A tryptophan on a β-strand of the target, a GNAT family acetyltransferase from Streptococcus, is the landmark of this site: side chains from four strands of a 76-residue minibinder gather around it. All structures and effects on binding described here are computed predictions, not laboratory measurements.

Target sequence: MESLANDLVDCPPGKELSDKYFLGFWDKERLVAILDLIDGYPTEDTAYIGLFMVDSRLAGQGLGSKIIAELLSQLATHFKKVRLGYVESNPQASHFWSKVGFCPTGEVKELAGKTIVIAEYALDEY

Starting binder: MSLRERLKRLSVGGLSVYFLSPRDPDGRFRYEADDDDDPVEVTITPADDDDDVLVVTVTTGSTSRRRRLRASRRLQ

The two are predicted to dock like this:
């Protein structure tokens, strides 16, 4: 019952909407993915992905992986790492984030009765 | 180059990348583009039947199109 629309306007502690970048990915006039990126959470050297959604008809076609790979490439000059959380009981999310190179940090959070696995990707220019 | 400018340069296989700006708390967003020829409004609402799905309506002029997006994760 928790609203995903509220997630679009919610900010983690210490951040405001001006720190959020909502990206829409368009195939011509079709919005096929959205990504919520937060500048500097929990630290200034970290970008946080708050939400990533892909058109359900396009799931499994590699679009999500291509989007994340390009995003990581563009973020490497601004941040040292990217951080996110995914629902542990969602095997699609676990498989996706692992496949694109995110590694669980060992941290978990409990939220609304679900376990959230925290994962990070190290952005390394060297 | 600023983060905003770098995000505008994302290149993903023929997709265009634009920002969405929240218009109000009930899920309406303005489409932000570098050149604004036509007004575009995006309404994003939760699906009644699935907690992991958002229903997206894109309105350009008088035309509206509906799509369902599936979440890969939640923020908190």
């Amino acid at each position: 019952m928790e609203s995903l629309a509220n997630d679009l306007v919610d900010c983690p502690p210490g951040k405001e909407l001006s720190d959020k970048y909502f990206l829409g990915f368009w195939d011509k006039e079709r919005l096929v993915a959205i990504l919520d990126l937060i500048d500097g959470y929990p630290t200034e050297d970290t970008a946080y992905i708050g939400l990533f959604m892909v058109d359900s008809r396009l799931a499994g076609q590699g679009l999500g992986s291509k989007i994340i790979a390009e995003l990581l490439s563009q973020l490497a000059t601004h941040f040292k790492k990217v951080r996110l959380g995914y629902v542990e009981s969602n095997p699609q999310a676990s498989h996706f984030w692992s496949k694109v190179g995110f590694c669980p940090t060992g941290e978990v959070k409990e939220l609304a009765g679900k376990t959230i696995v925290i994962a990070e990707y190290a952005l390394d220019e060297y | 180059m600023s983060l905003r400018e770098r995000l505008k340069r994302l290149s993903v296989g023929g997709l265009s990348v634009y920002f969405l700006s929240p218009r109000d708390p009930d899920g309406r967003f303005r489409y932000e583009a570098d050149d604004d020829d036509d007004p575009v409004e995006v309404t994003i609402t939760p699906a009644d039947d699935d907690d992991d799905v958002l229903v997206v309506t894109v309105t350009t002029g008088s035309t509206s199109r509906r799509r369902r997006l599936r979440a890969s994760r939640r923020l908190q």

That tryptophan is Trp26. The binder's first strand pairs with target Phe22, Gly24 and Trp26, its fifth strand pairs with target Phe52, Val54 and Ser56, and its helix lies against target Tyr21. Every edit is to the binder, and each mutant is compared with the reference, the best design so far.

The first mutant has aspartate in place of Ser2 and Phe19, phenylalanine in place of Leu15 and glutamine in place of Arg73. Predicted affinity falls sharply. No reliable pose emerges, but Phe19 normally rests on target Tyr21 and Leu23, where burying a charge is probably costly.

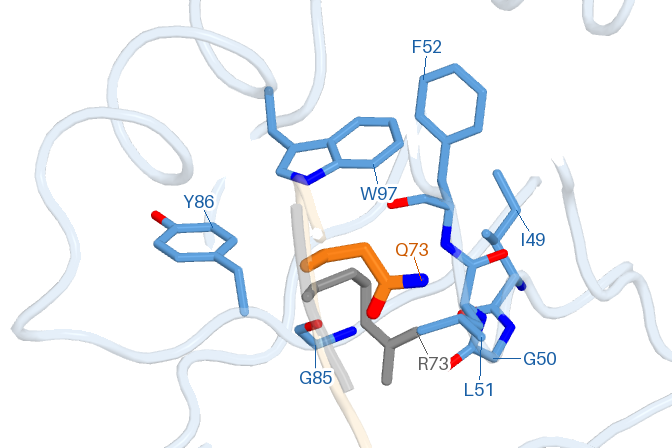
Glutamine (orange) in place of Arg73 (gray), with target Gly50, Gly85 and Trp97 among the residues in blue. Each close-up shows one of several predicted models, with close polar atoms joined by dashes; the text goes by what most predictions agree on, which may be fewer bonds.

With valine in place of Tyr18 and glutamine in place of Leu20, predicted affinity falls. Both first-strand positions keep their backbone hydrogen bonds, yet the pose shifts and binder Arg68 unpairs from target Ser56. Polar glutamine may suit the surface around target Phe22 less well than leucine.

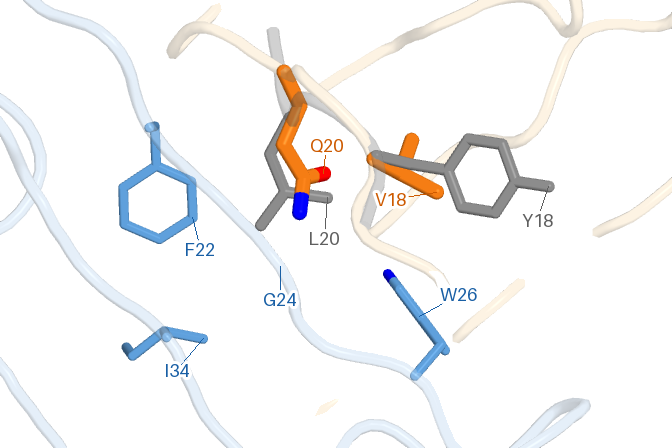
Valine in place of Tyr18 and glutamine in place of Leu20, with target Phe22, Gly24 and Trp26.

Next come tryptophan in place of Met1, lysine in place of Ser72, alanine in place of Arg73 and methionine in place of Leu75. Predicted affinity rises, and all four edits carry forward. On the fifth strand, Lys72 keeps serine's backbone pairing and adds packing against target Phe52, Val54, Phe96 and Trp97, plausibly through its long hydrocarbon stem. Ala73 trades arginine's hydrogen bonds for backbone pairing with target Phe52, Met75 pairs with target Gly50, and Trp1 only grazes target His78. No single edit can claim the gain.

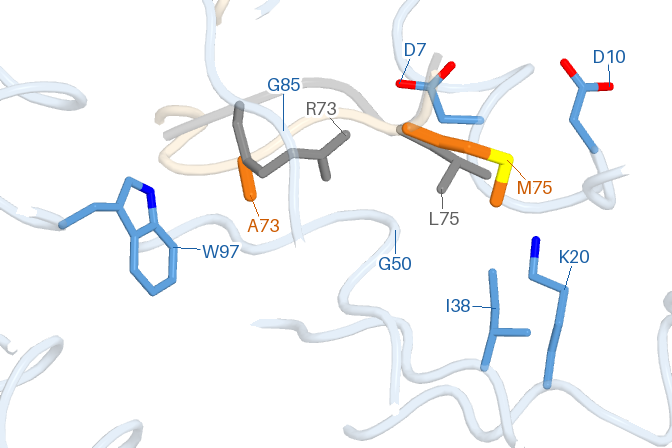
Methionine in place of Leu75 and alanine in place of Arg73, with target Asp10, Gly50 and Trp97.

Phenylalanine in place of Leu69 and glutamine in place of Arg74 make predicted affinity rise, giving a new reference. Like leucine, the ring covers target Ala33, Met53 and Val54, but it exchanges Ile34 for Leu31 and Val32 within this hydrophobic patch. Binder Gln74 gives up a salt bridge to target Asp7, escapes the like charge of target Lys114 and touches target Val87. Either edit could help.

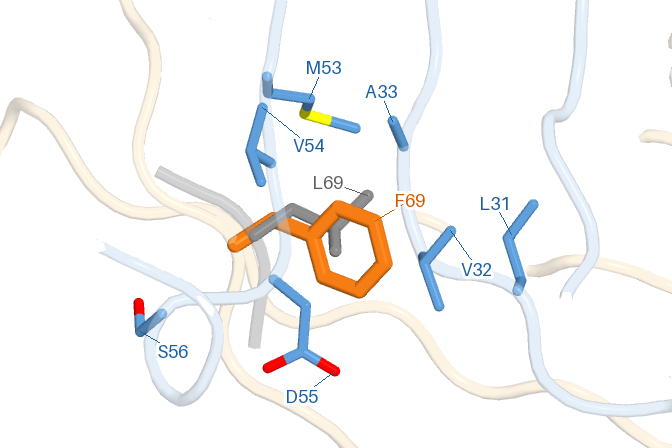
Phenylalanine in place of Leu69, with target Leu31, Val32 and Met53.

With lysine in place of Asp50 and leucine in place of Gln76, predicted affinity holds about level, and the reference stays. Both are loop positions with little or no target contact before or after.

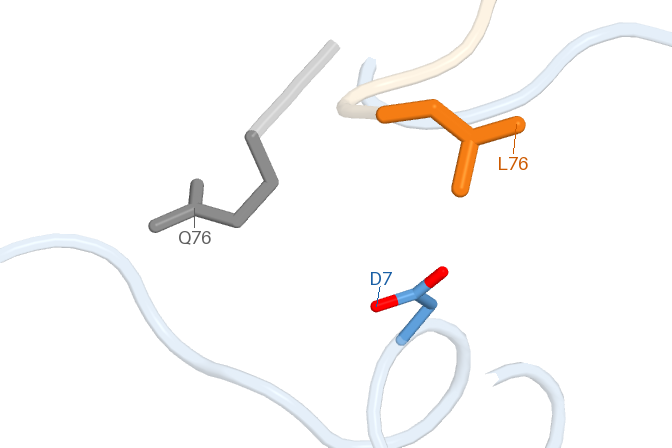
Leucine in place of Gln76 near target Asp7, with the old binder overlaid on the new pose.

Glutamate in place of Arg28 and leucine in place of Pro46 leave predicted affinity much the same, so neither is kept. Position 28 loses a hydrogen bond to target Asn6, while position 46 moves from target Met1 to Leu4. These contacts appear peripheral.

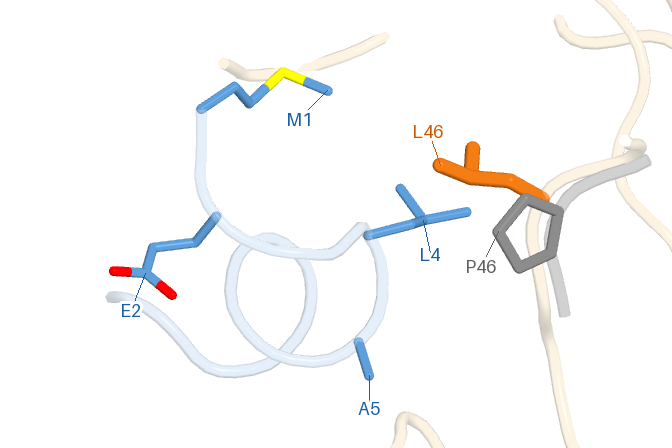
Leucine in place of Pro46, with target Met1, Leu4 and Ala5.

Another mutant combines lysine in place of Leu3 and Pro46, tyrosine in place of Leu20 and isoleucine in place of Phe69. Predicted affinity falls steeply, and the binder cannot be placed reliably. All four original residues pack against the target, Leu3 on its Tyr21 and Phe79, and Leu20 on its Phe22 and Ile34. New charges and shapes probably disturb several nonpolar contacts at once.

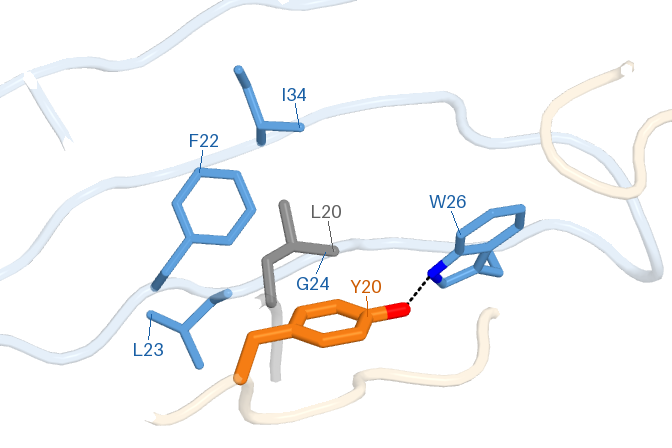
Tyrosine in place of Leu20, with target Phe22, Trp26 and Ile34.

Valine in place of Arg6 and lysine in place of Phe69 bring a large fall in predicted affinity. The helix loses hydrogen bonds to target Gln74 and Thr77, and the pose shifts. Of the ring's former partners, Lys69 retains only target Leu31, suggesting that this patch accommodates charge poorly.

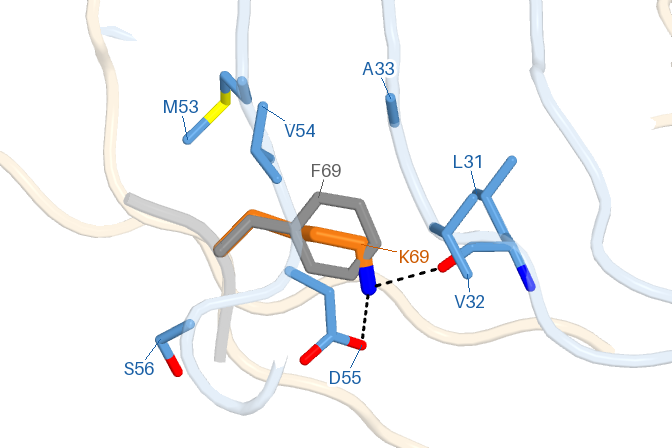
Lysine in place of Phe69, with target Leu31, Met53 and Asp55.

Given aspartate in place of Gly13 and arginine in place of Tyr31, predicted affinity rises, and both join the reference. Loop position 13 has no lasting target contact either way. On the second strand, Tyr31 touches target Leu8 whereas Arg31 lies against target Trp26. A cation–π interaction is plausible, though the two edits are not separated.

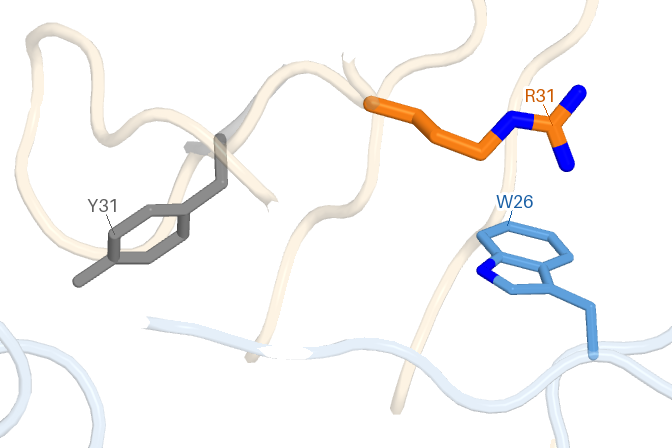
Arginine in place of Tyr31 beside target Trp26, with the old binder overlaid on the new pose.

With alanine in place of Tyr18 and asparagine in place of Asp52, predicted affinity hardly moves, and the reference stands. Position 52 still touches target Asn90. Ala18 loses the packing on target Trp26 but keeps its backbone bond to target Gly24. The tyrosine ring thus seems dispensable, which casts suspicion on glutamine at position 20 in the second mutant.

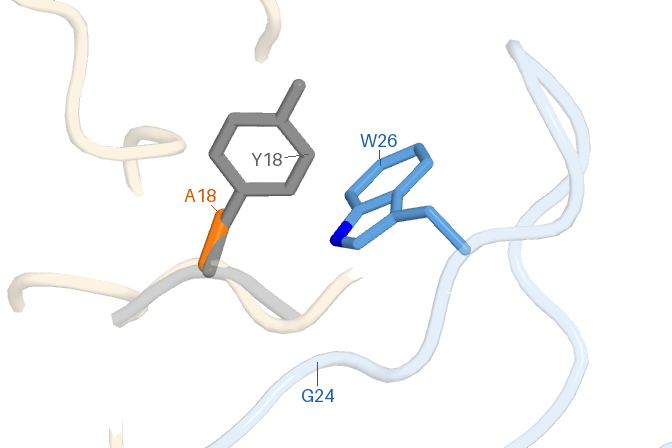
Alanine in place of Tyr18, with target Gly24 and Trp26.

Isoleucine in place of Val42 leaves predicted affinity essentially unchanged and is not retained. Either side chain reaches from the third strand to target Trp26 and Leu31, so the extra carbon finds no new partner.

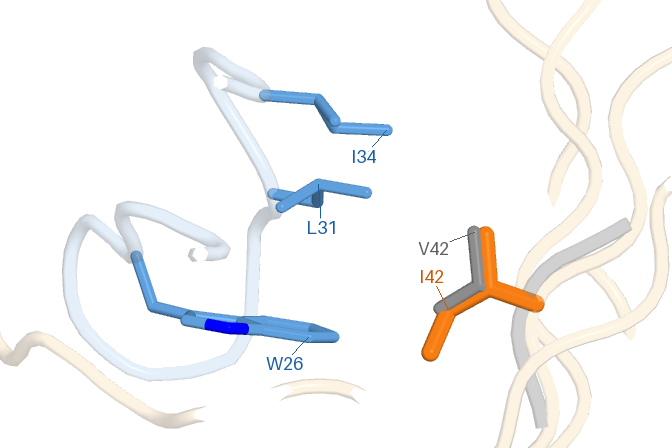
Isoleucine in place of Val42, with target Trp26, Leu31 and Ile34.

For phenylalanine in place of Leu54, predicted affinity rises, and this mutant becomes the reference. On the fourth strand, leucine touches target Leu4 and Met53, but phenylalanine only Met53. The gain belongs to this edit, although the contacts do not explain it; perhaps the ring fits better against the methionine.

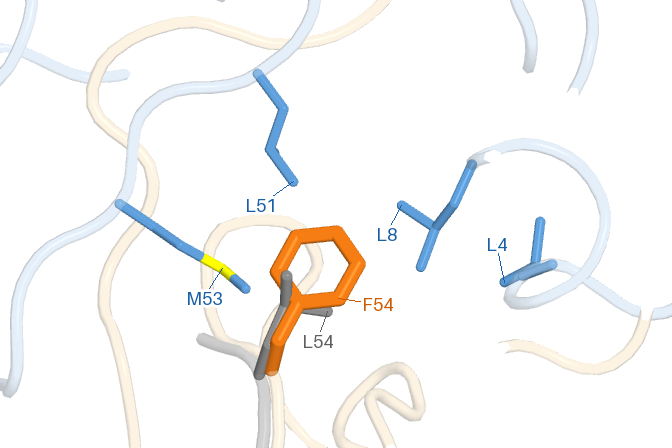
Phenylalanine in place of Leu54, with target Leu4, Leu8 and Met53.

Now take histidine in place of Arg9, leucine in place of Phe29, methionine in place of Phe69 and isoleucine in place of Gln74. Predicted affinity falls. Position 9 stays marginal, Leu29 and Met69 keep their predecessors' partners, and Ile74 loses target Val87. The contacts reveal little, but two aliphatic chains may fill space less well than the rings they replace.

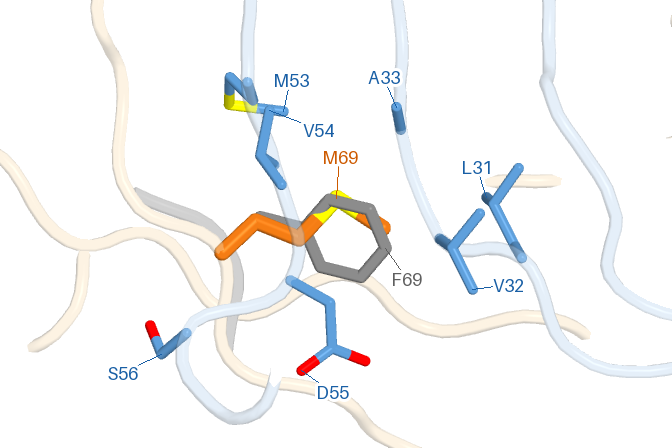
Methionine in place of Phe69, with target Leu31, Ala33 and Met53.

With asparagine in place of Gly27, glycine in place of Asp52, isoleucine in place of Val58 and proline in place of Arg70, predicted affinity falls a long way. Proline has no amide hydrogen, and position 70 loses its backbone pairing with target Val54, a likely cause. Gly52 also loses the hydrogen bond to target Asn90. Ile58 keeps valine's partners, and Asn27 gains a bond to the backbone of target Ala5.

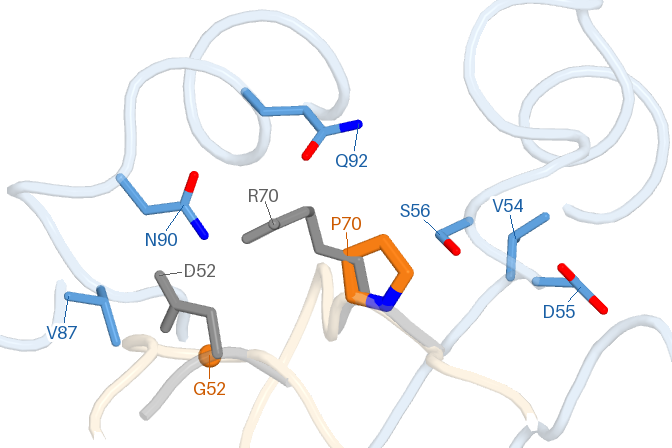
Proline in place of Arg70 and glycine in place of Asp52, with target Val54, Asn90 and Gln92.

Arginine in place of Ala73 restores the starting residue, and predicted affinity falls. Arginine hydrogen-bonds to target Tyr48, Ile49, Gly50 and Gly85, but forfeits alanine's backbone pairing with target Phe52 and its packing on Leu84 and Trp97. A small side chain apparently lets the strand seat better, outweighing those polar contacts.

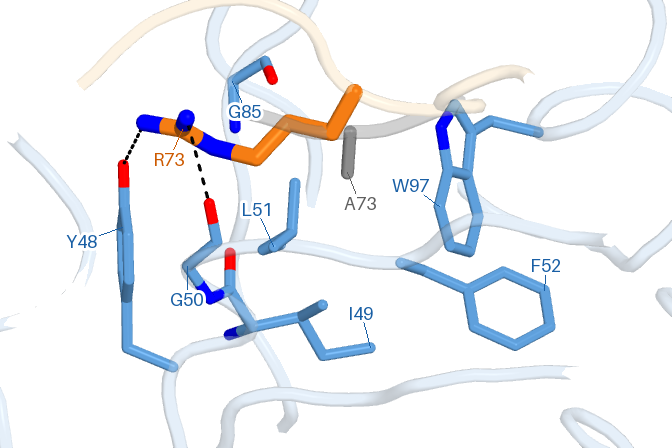
Arginine in place of Ala73, with target Tyr48, Gly50, Phe52 and Trp97.

When the binder carries glutamate in place of Ala71 and glutamine in place of Lys72, predicted affinity falls. Position 71 loses its backbone hydrogen bond to target Asn90. Gln72 keeps lysine's aromatic neighbours but loses target Val54 and a hydrogen bond to target Gln92. Either loss could be responsible.

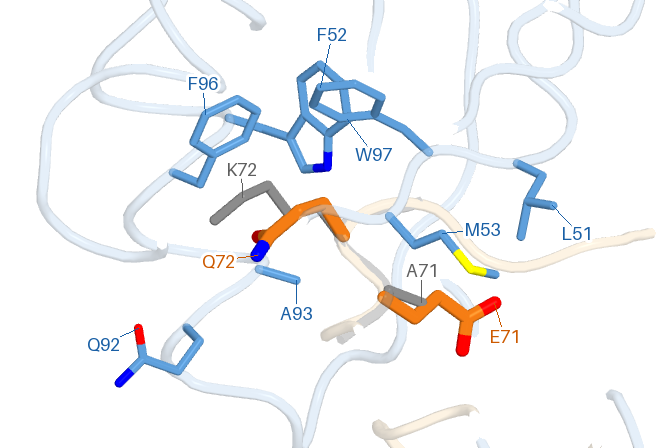
Glutamine in place of Lys72 and glutamate in place of Ala71, with target Phe52, Gln92 and Trp97.

The best design overall is the mutant that introduces Phe54, with predicted affinity far above the start. It also carries Trp1, Asp13, Arg31, Phe69, Lys72, Ala73, Gln74 and Met75.

Final binder: WSLRERLKRLSVDGLSVYFLSPRDPDGRFRREADDDDDPVEVTITPADDDDDVFVVTVTTGSTSRRRRFRAKAQMQ

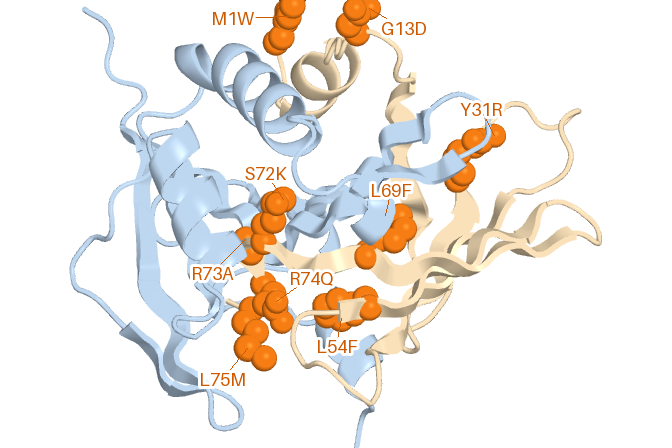
The final complex, with the target pale blue, the binder pale orange and side chains that differ from the start as orange spheres.

The predictions favor a binder that pairs its backbone with two target strands, around Gly24 and Val54, and covers the nonpolar surface beside them. That means hydrophobic side chains at binder positions 3, 19 and 20, and phenylalanine at 54 and probably 69, both against target Met53. Near target Trp97 they favor alanine at 73 and a long side chain such as lysine at 72. Arginine appears suitable at 31, against target Trp26, and at 6, beside target Thr77. Only the preferences at 54 and 73 rest on single edits. The predictions argue against arginine at 73 and, less certainly, against charge at 3, 19, 69 or 71 and proline within the pairing stretch of the fifth strand.